# Side-chain choices in a minibinder against a Tsukamurella DUF3828 protein

The target is a DUF3828 domain-containing protein from Tsukamurella. Its binding site combines a largely hydrophobic helical surface, strands bearing polar side chains, and neighbouring loops.

Target sequence: MISRGSAAVLMSTVPLAALGPAVAHAAPAPGDEATARRIACEQYAVGAATVDYREFGQWRARLTRGTTPELARTLTDASVGMESLYRDLQWVSTAGLAGAEITSLGNDTWRATCFVRIRTTSVKAPAGASTVSVYNVTLDKKRNWQITDIEGDPAAR

The binder is a 76-residue protein with three helices.

Starting sequence: MNPKFKKLAKKYKKAFKEKGLDEDFLDEILDVSQKAVEDDGNDKKKKDVLIGMQYDILDSLVAFAANDLAERNKAQ

Co-folded model of the target and the binder:
Amino acid sequence: MISRGSAAVLMSTVPLAALGPAVAHAAPAPGDEATARRIACEQYAVGAATVDYREFGQWRARLTRGTTPELARTLTDASVGMESLYRDLQWVSTAGLAGAEITSLGNDTWRATCFVRIRTTSVKAPAGASTVSVYNVTLDKKRNWQITDIEGDPAAR
Amino acid sequence: MNPKFKKLAKKYKKAFKEKGLDEDFLDEILDVSQKAVEDDGNDKKKKDVLIGMQYDILDSLVAFAANDLAERNKAQ
């Protein structure tokens, strides 16, 4: 639903306050949400879910793109541990964003919950399968929107 | 087996059984991830990430089996 607050005044504010426009424009809402969605979901989550067992280097580059050095090291190590399984399955996946929910956690910290549709083929599913995976990505705007955490725990899903 | 991997195994073993999938293959998939965690000296975040990657694989196999069963029923 788009606000008709023509009037230039129906800012992204909910609730609608009778405050002056300058105060409403100082709120950090719409530009930051779009940036978080683009970086965490459209670029990162889709890229991380795109795997071709013949080109693990390209997958690893997407998996670590924009992450902190510490997280990149962890993701790299995890990816190496999975290569034999992806290779044995002859796993190929492509991905697209199915939806996103962006939440400000305060202190310039953002959480993106990315719903990613993944289409896969493997030796166990040669006709292919389509699934939706949930990626929870944490961003730090103060660090130029660097990704500081990815939740993989099944209990968090 | 790590408790988080054990919980994952229970969830998908039931699904594999119900859909007629090879339960021994489920064990093979989980063993790869468990061995990778054991080799890295108990890194909690690495374990968390590996579990997530395992979910993607397991969900794909279950989704394939469910669709395959539905297609066979239509052909009946």
């Amino acid at each position: 639903m788009i606000s008709r607050g023509s009037a230039a005044v129906l800012m992204s504010t909910v609730p609608l306050a009778a405050l002056g426009p300058a105060v409403a424009h100082a709120a950090p809402a719409p530009g930051d949400e779009a940036t978080a969605r683009r970086i965490a979901c459209e670029q990162y989550a889709v890229g991380a879910a795109t795997v071709d067992y013949r080109e693990f280097g390209q997958w690893r580059a997407r998996l670590t793109r924009g992450t902190t050095p510490e997280l990149a090291r962890t993701l790299t190590d995890a990816s190496v541990g999975m290569e034999s399984l992806y290779r044995d399955l002859q796993w190929v996946s492509t991905a697209g964003l199915a939806g996103a929910e962006i939440t400000s956690l305060g202190n310039d910290t953002w959480r993106a919950t990315c719903f990613v549709r993944i289409r896969t083929t493997s030796v166990k599913a040669p006709a292919g399968a389509s699934t939706v995976s949930v990626y929870n990505v944490t961003l730090d705007k103060k660090r130029n929107w660097q990704i500081t955490d990815i939740e993989g725990d099944p209990a968090a899903r | 087996m790590n408790p988080k991997f054990k919980k994952l195994a229970k969830k998908y073993k039931k699904a594999f059984k119900e859909k007629g999938l090879d339960e021994d293959f489920l064990d093979e998939i989980l063993d790869v991830s468990q061995k990778a965690v054991e080799d890295d000296g108990n890194d909690k975040k690495k374990k968390d990430v590996l579990i997530g990657m395992q979910y993607d694989i397991l969900d794909s196999l279950v989704a394939f089996a469910a669709n395959d069963l539905a297609e066979r029923n239509k052909a009946q």

At the start, binder helix 3 supplies most of the interface. Its V49, L50 and M53 lie against the target's helices, I57 and S60 meet target W91, and F64 rests on the target loop containing A125. Binder helix 2 contributes F25 and I29, beside target L89 and L85 respectively.

Every structure and outcome here is computed, and none is measured. Each candidate is made from the best design so far, the incumbent, and is compared with it.

## 1. I57F

The first candidate carries I57F and ranks worse than the starting design, which remains the incumbent. Binder I57, on helix 3, sits among target L85, Y86, L89 and W91. Phenylalanine is also hydrophobic, but larger and flatter. The candidate yields no reliable bound arrangement, so there are no new contacts to explain the loss.

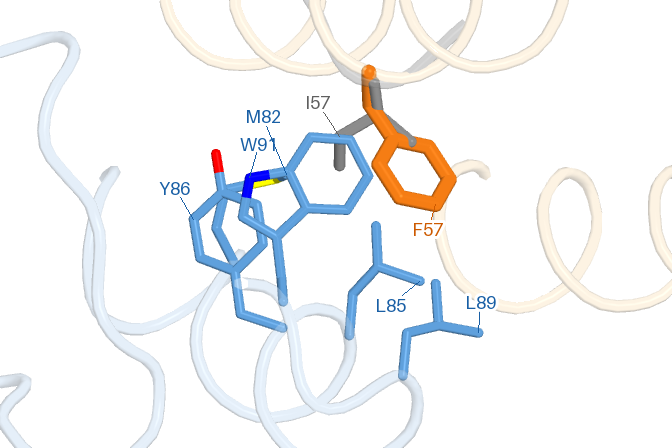
I57F beside target M82, L85, Y86, L89 and W91, with the old side chain gray, the new one orange and target residues blue. In every panel, a dashed line is a polar contact in that particular model; only those that persist from model to model count as bonds in the text.

## 2. K46R and D59Y

With K46R and D59Y, both on helix 3, predicted affinity falls sharply. In the incumbent, K46 lies against target D77 and A78, while D59 grazes target T131. Arginine keeps the positive charge, whereas tyrosine replaces a small acid with a bulky ring. The binder cannot be placed with confidence, and neither substitution can be blamed individually. Both are dropped.

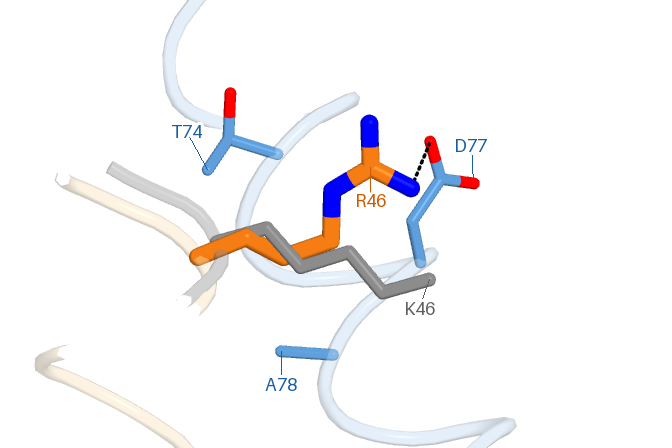
K46R with target T74, D77 and A78.

## 3. F64S

F64S comes out far ahead in the prediction and becomes the incumbent. The old ring rests on target A125 and A127, while the small, polar serine only brushes A125, G128 and A129. Elsewhere, binder K4 and L8 pick up target A155 and P154, and binder K45 loses its salt bridge to target D149. One possible reading is that a rigid ring fits this loop poorly, and removing it lets the binder settle differently.

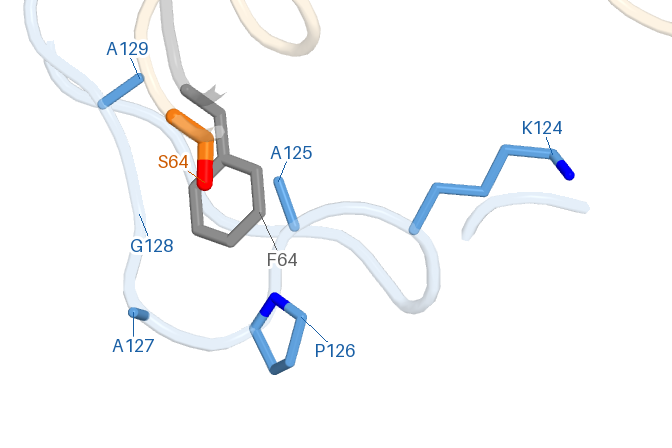
F64S beside the target loop from K124 to A129.

## 4. L61F and S64G

Combining L61F with S64G is expected to give a much weaker binder, so the incumbent stays. Binder L61 touches target K124, and F61 extends to L89, W91 and A125 as well, a reminder that added contact need not help. G64 keeps only a faint touch on target A129. The ring may crowd the site, or flexible glycine may destabilize helix 3, but their effects are not separated.

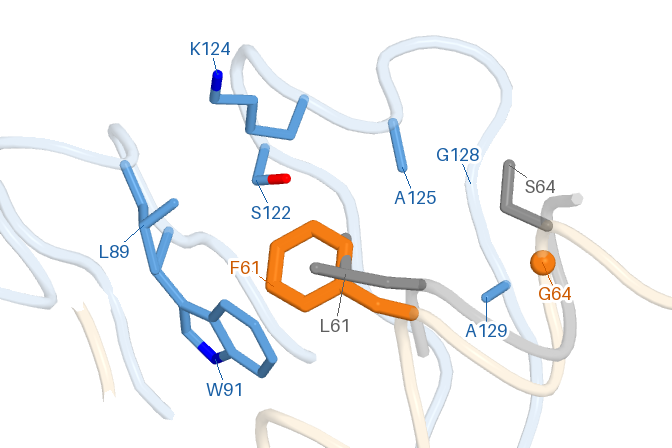
L61F and S64G near target L89, W91, K124, A125 and A129.

## 5. D56E and D59N

The pair D56E and D59N is predicted to be harmful and is not kept. In the incumbent, both helix 3 aspartates form salt bridges with target R157, and D56 hydrogen-bonds to target S133. The longer E56 bonds to target Y135 instead, neutral N59 scarcely reaches target T131, and the binder shifts. Losing the charge pairing with R157 is a plausible cost of these conservative-looking changes.

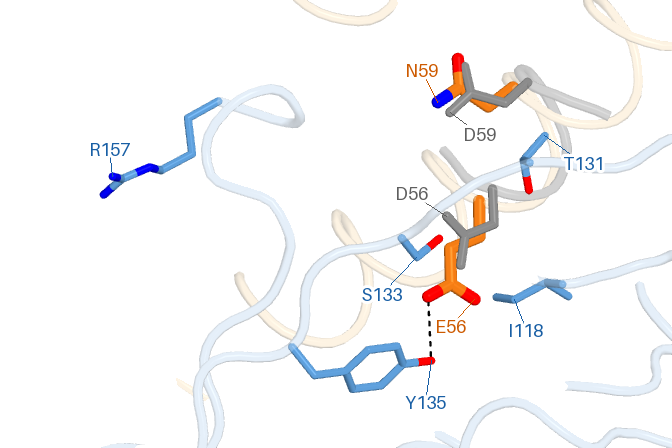
D56E and D59N with target T131, S133, Y135 and R157.

## 6. D68E

D68E ranks worse, leaving the incumbent in place. The substitution lengthens an acidic side chain late in helix 3, where neither version makes lasting contact with the target. Distant contacts rearrange, with binder K45 regaining target D149 and binder K46 leaving target T74, but they offer no clear explanation.

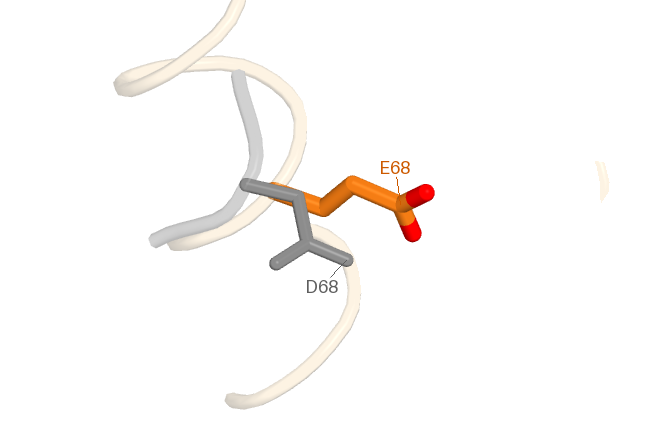
D68E, with no target residue close enough to be drawn.

## 7. D40L and D68E

When D40L accompanies D68E, predicted affinity rises, and both enter the incumbent. Neither original aspartate holds a steady target contact. Now L40, on helix 2, lightly touches target D77, and E68 skims target K124, A125 and P126. The binder shifts, bringing its A36 against target G81.

Since D68E alone ranks worse, D40L appears to make the difference, perhaps by removing a negative charge near target D77. Whether it would help without E68 is untested.

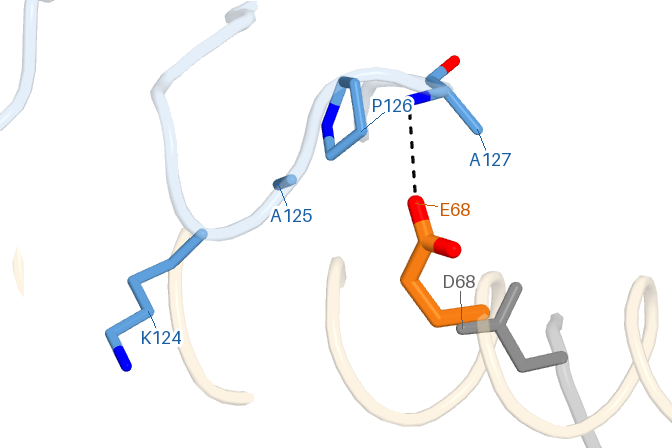
D68E beside target K124, A125, P126 and A127.

## 8. S60Q and S64M

The candidate with S60Q and S64M ranks better and takes over as incumbent. Binder Q60 preserves serine's contact with target W91 and its hydrogen bond to T120, while also reaching I118 and T131. Binder S64 meets only target A125, but M64 stretches across W91, T120 to S122, A125, G128 and A129.

A flexible, nonpolar chain may follow this surface better than the starting phenylalanine, although the gain belongs to the two substitutions jointly.

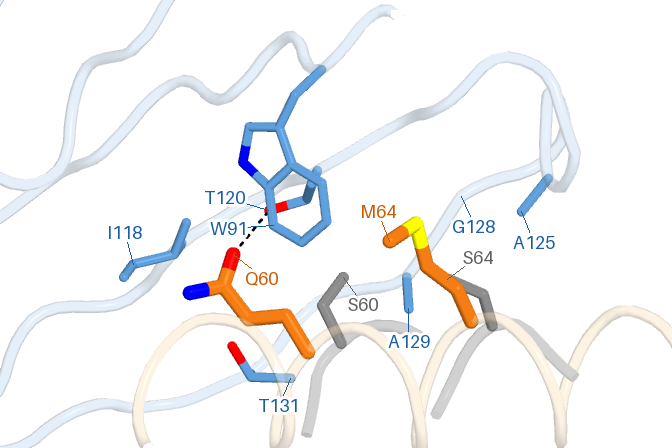
S64M and S60Q among target W91, I118, T120, A125, A129 and T131.

## 9. I29V and M64E

I29V with M64E comes out behind in the prediction, and neither is retained. On helix 2, the shorter V29 keeps target L85 but loses L89. Binder E64 gains a hydrogen bond to target S122 while giving up methionine's contacts with W91, T121 and G128. Reduced hydrophobic packing at either position, or the cost of partly burying a charge, could account for the result.

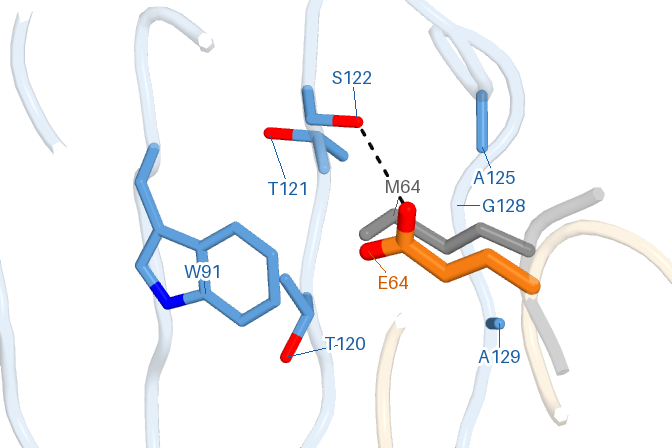
M64E with target W91, T120, S122, A125 and A129.

## 10. I57F

Made in the present incumbent, I57F is predicted to be helpful and is carried forward. Here binder I57 touches target M82, Y86 and W91. The larger ring keeps these and adds L85 and L89, plausibly filling the hydrophobic patch more completely. Binder K11 also gains a hydrogen bond to the backbone of target A156.

The same substitution ranks worse in candidate 1. The intervening changes at binder positions 40, 60, 64 and 68 may seat the helix so that the ring fits. A substitution's value depends on the sequence around it.

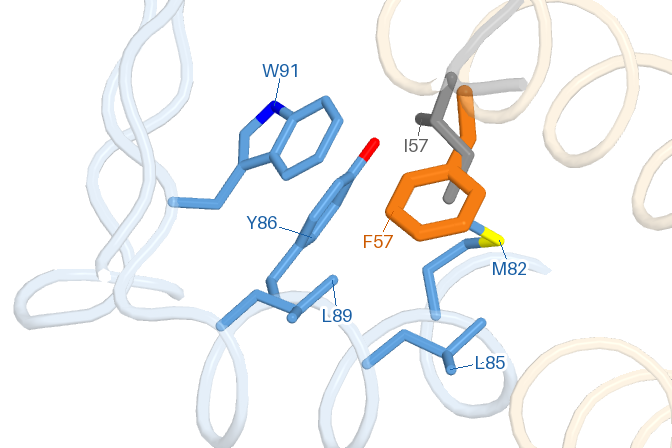
I57F among target M82, L85, Y86, L89 and W91.

## 11. Q60S and M64L

Q60S and M64L together leave predicted affinity about the same, so the incumbent stands. Binder S60 retains target W91 but loses T131 and the hydrogen bond to T120. L64 covers much of methionine's footprint, missing target T121 and S122. This suggests that another aliphatic side chain can serve at position 64.

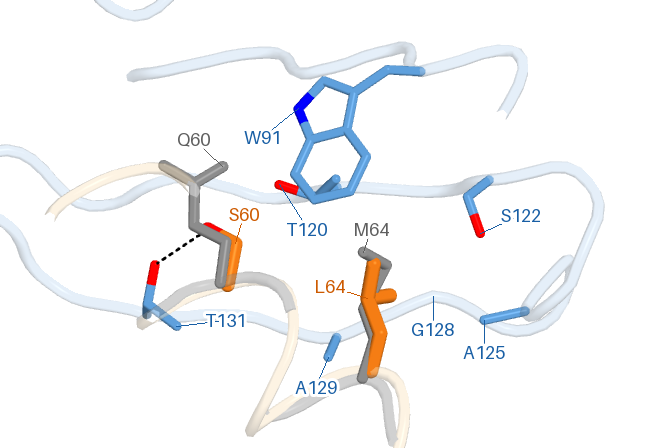
M64L and Q60S near target W91, T120, S122, A125 and T131.

## 12. D56M

D56M is predicted to be harmless, but offers no advantage and is not adopted. The binder trades its salt bridge with target R157 for methionine packing against S133, Y135 and G152. The new packing may compensate for the lost charge pair, so position 56 does not seem to require an acid in this setting.

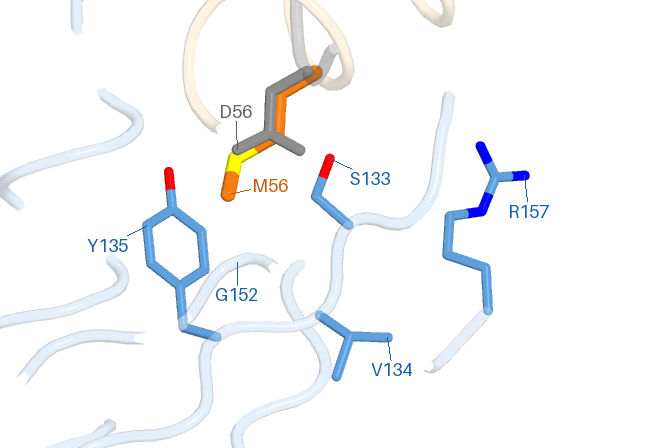
D56M with target S133, Y135, G152 and R157.

## 13. K45T

K45T ranks about level with the incumbent, which is retained. Lysine, early in helix 3, pairs with target D149, whereas the short threonine only grazes target T74. The bridge between binder D56 and target R157 disappears too. These salt bridges may contribute little here, as is common where water competes for charged groups.

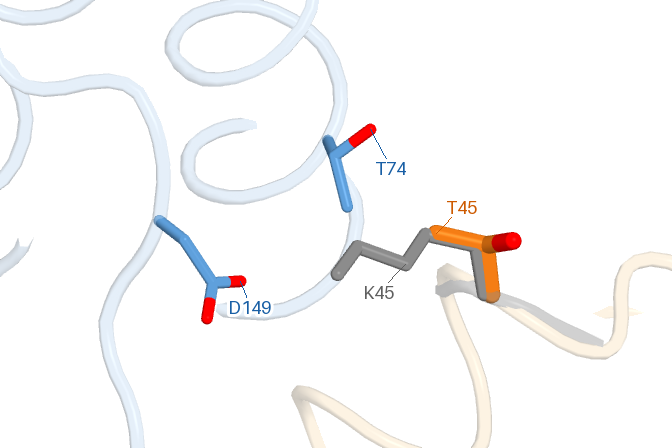
K45T with target T74 and D149.

## 14. Q60S and N67K

Pairing Q60S with N67K makes little difference to the prediction, and neither is kept. Binder S60 still touches target W91 and T120, with its hydrogen bond going to T131 instead of T120. Further along helix 3, K67 preserves asparagine's bond to the backbone of target G128 and adds contact with A129, but approaches the positively charged R119.

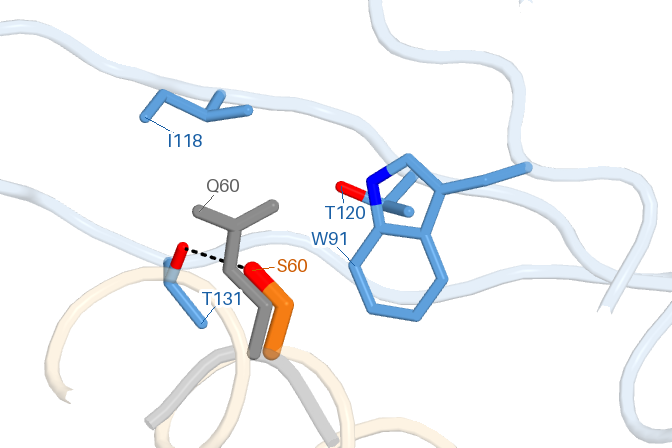
Q60S among target W91, I118, T120 and T131.

## 15. N67K

On its own, N67K is expected to bind about as well as the incumbent, which stays. Lysine again holds the backbone of target G128, and its packing on A129 may offset repulsion from R119. Because this candidate and the previous one fare alike, serine and glutamine appear roughly interchangeable at binder position 60, at least alongside K67.

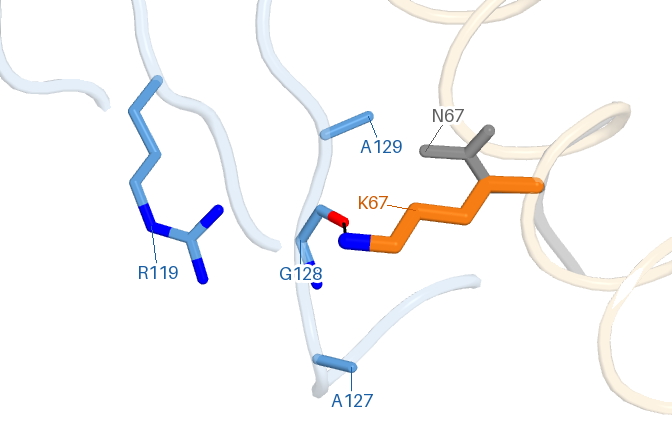
N67K near target R119, A127, G128 and A129.

## 16. L40K and K46F

Predicted affinity falls with L40K and K46F, and both are discarded. In the incumbent, K46 forms a salt bridge with target D77, which L40 hardly touches. In the candidate, K40 takes over that bridge and F46 lies against target T74, D77 and A78. Binder F25 also moves from target L89 and K124 to L85. The relocated charge may hold the helices less favorably, or the ring may suit this polar spot poorly; neither substitution is tested alone.

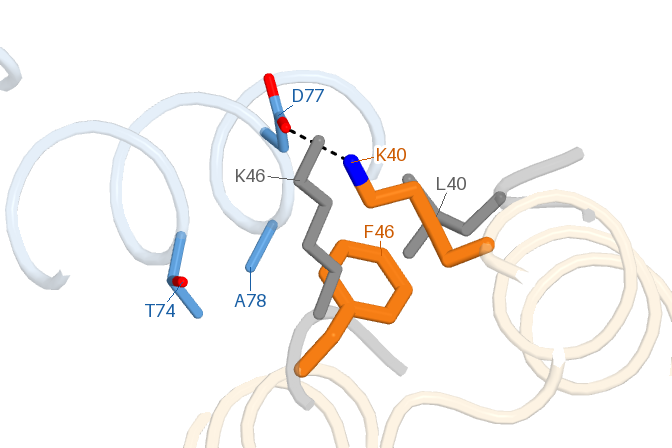
K46F and L40K beside target T74, D77 and A78.

## 17. F25Y and D56L

F25Y plus D56L is predicted to be harmless, without displacing the incumbent. On helix 2, tyrosine keeps phenylalanine's contacts with target L89 and K124. Binder L56 gives up the bridge to target R157 and settles against Y135 and G152. As with methionine, nonpolar packing seems an acceptable exchange at position 56.

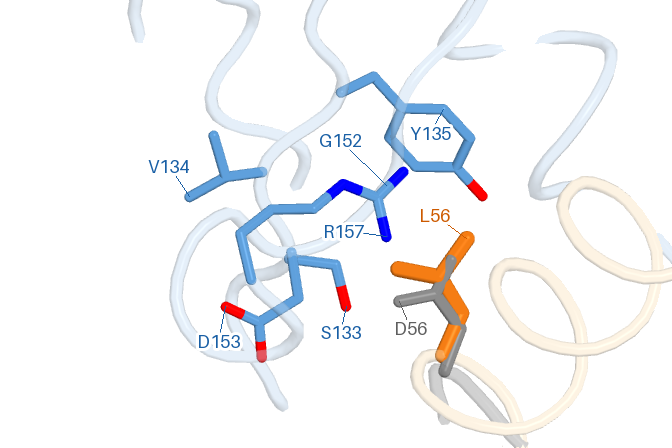
D56L with target S133, Y135, G152, D153 and R157.

## 18. K11V and F25W

With K11V and F25W, the ranking is essentially unchanged and the incumbent holds. On helix 1, V11 loses lysine's hydrogen bond to the backbone of target A156 and finds no stable partner. Binder W25 keeps target K124 but not L89. Neither lost contact appears essential in this combination.

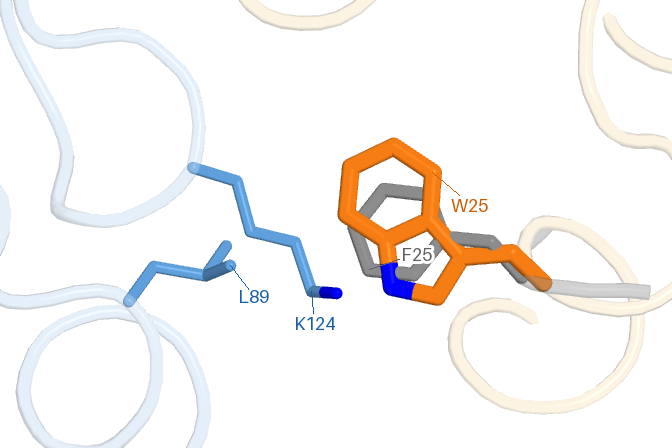
F25W beside target L89 and K124.

## What this target wants from a binder

The best design overall is candidate 10, which is expected to be a much stronger binder than the start. Relative to that sequence, it carries D40L, I57F, S60Q, F64M (by way of serine) and D68E.

Final sequence: MNPKFKKLAKKYKKAFKEKGLDEDFLDEILDVSQKAVEDLGNDKKKKDVLIGMQYDFLDQLVAMAANELAERNKAQ

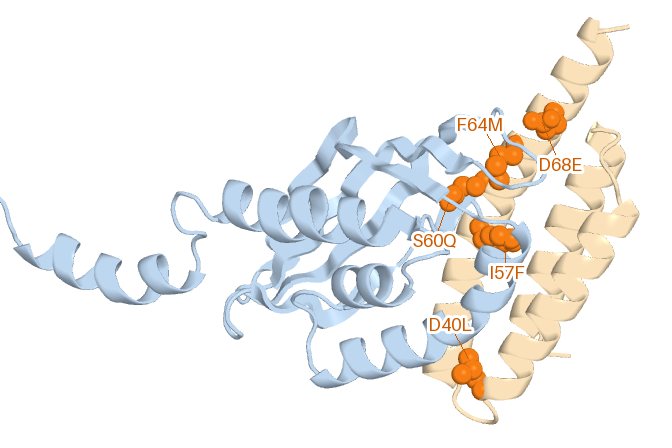
The whole final complex, with the target pale blue, the binder pale orange and side chains that differ from the start as orange spheres.

The predictions favor a hydrophobic face on binder helix 3. In the confidently modelled final interface, V49, L50 and M53 cover the target helices around A78 and M82, flanked by binder F25, I29, V32 and A36. Binder F57 spans the patch from target M82 to W91, though its ring is favored only in the later background. At binder position 64, methionine or leucine suits the surface between target W91 and the A125 loop. Position 60 accepts polar glutamine or serine near target T120 and T131.

Around target D77, the predictions favor leucine at binder position 40, tested together with E68, and lysine at 46. Other binder positions are more permissive: 56 accepts aspartate, methionine or leucine, 25 accepts different aromatic rings, and 11, 45 and 67 tolerate the replacements tried.

The clearest thing to avoid is phenylalanine at 64, judged in the starting background, and D68E without D40L is also disfavored. The other predicted warnings apply to pairs: L61F with S64G, K46R with D59Y, D56E with D59N, I29V with M64E, and L40K with K46F.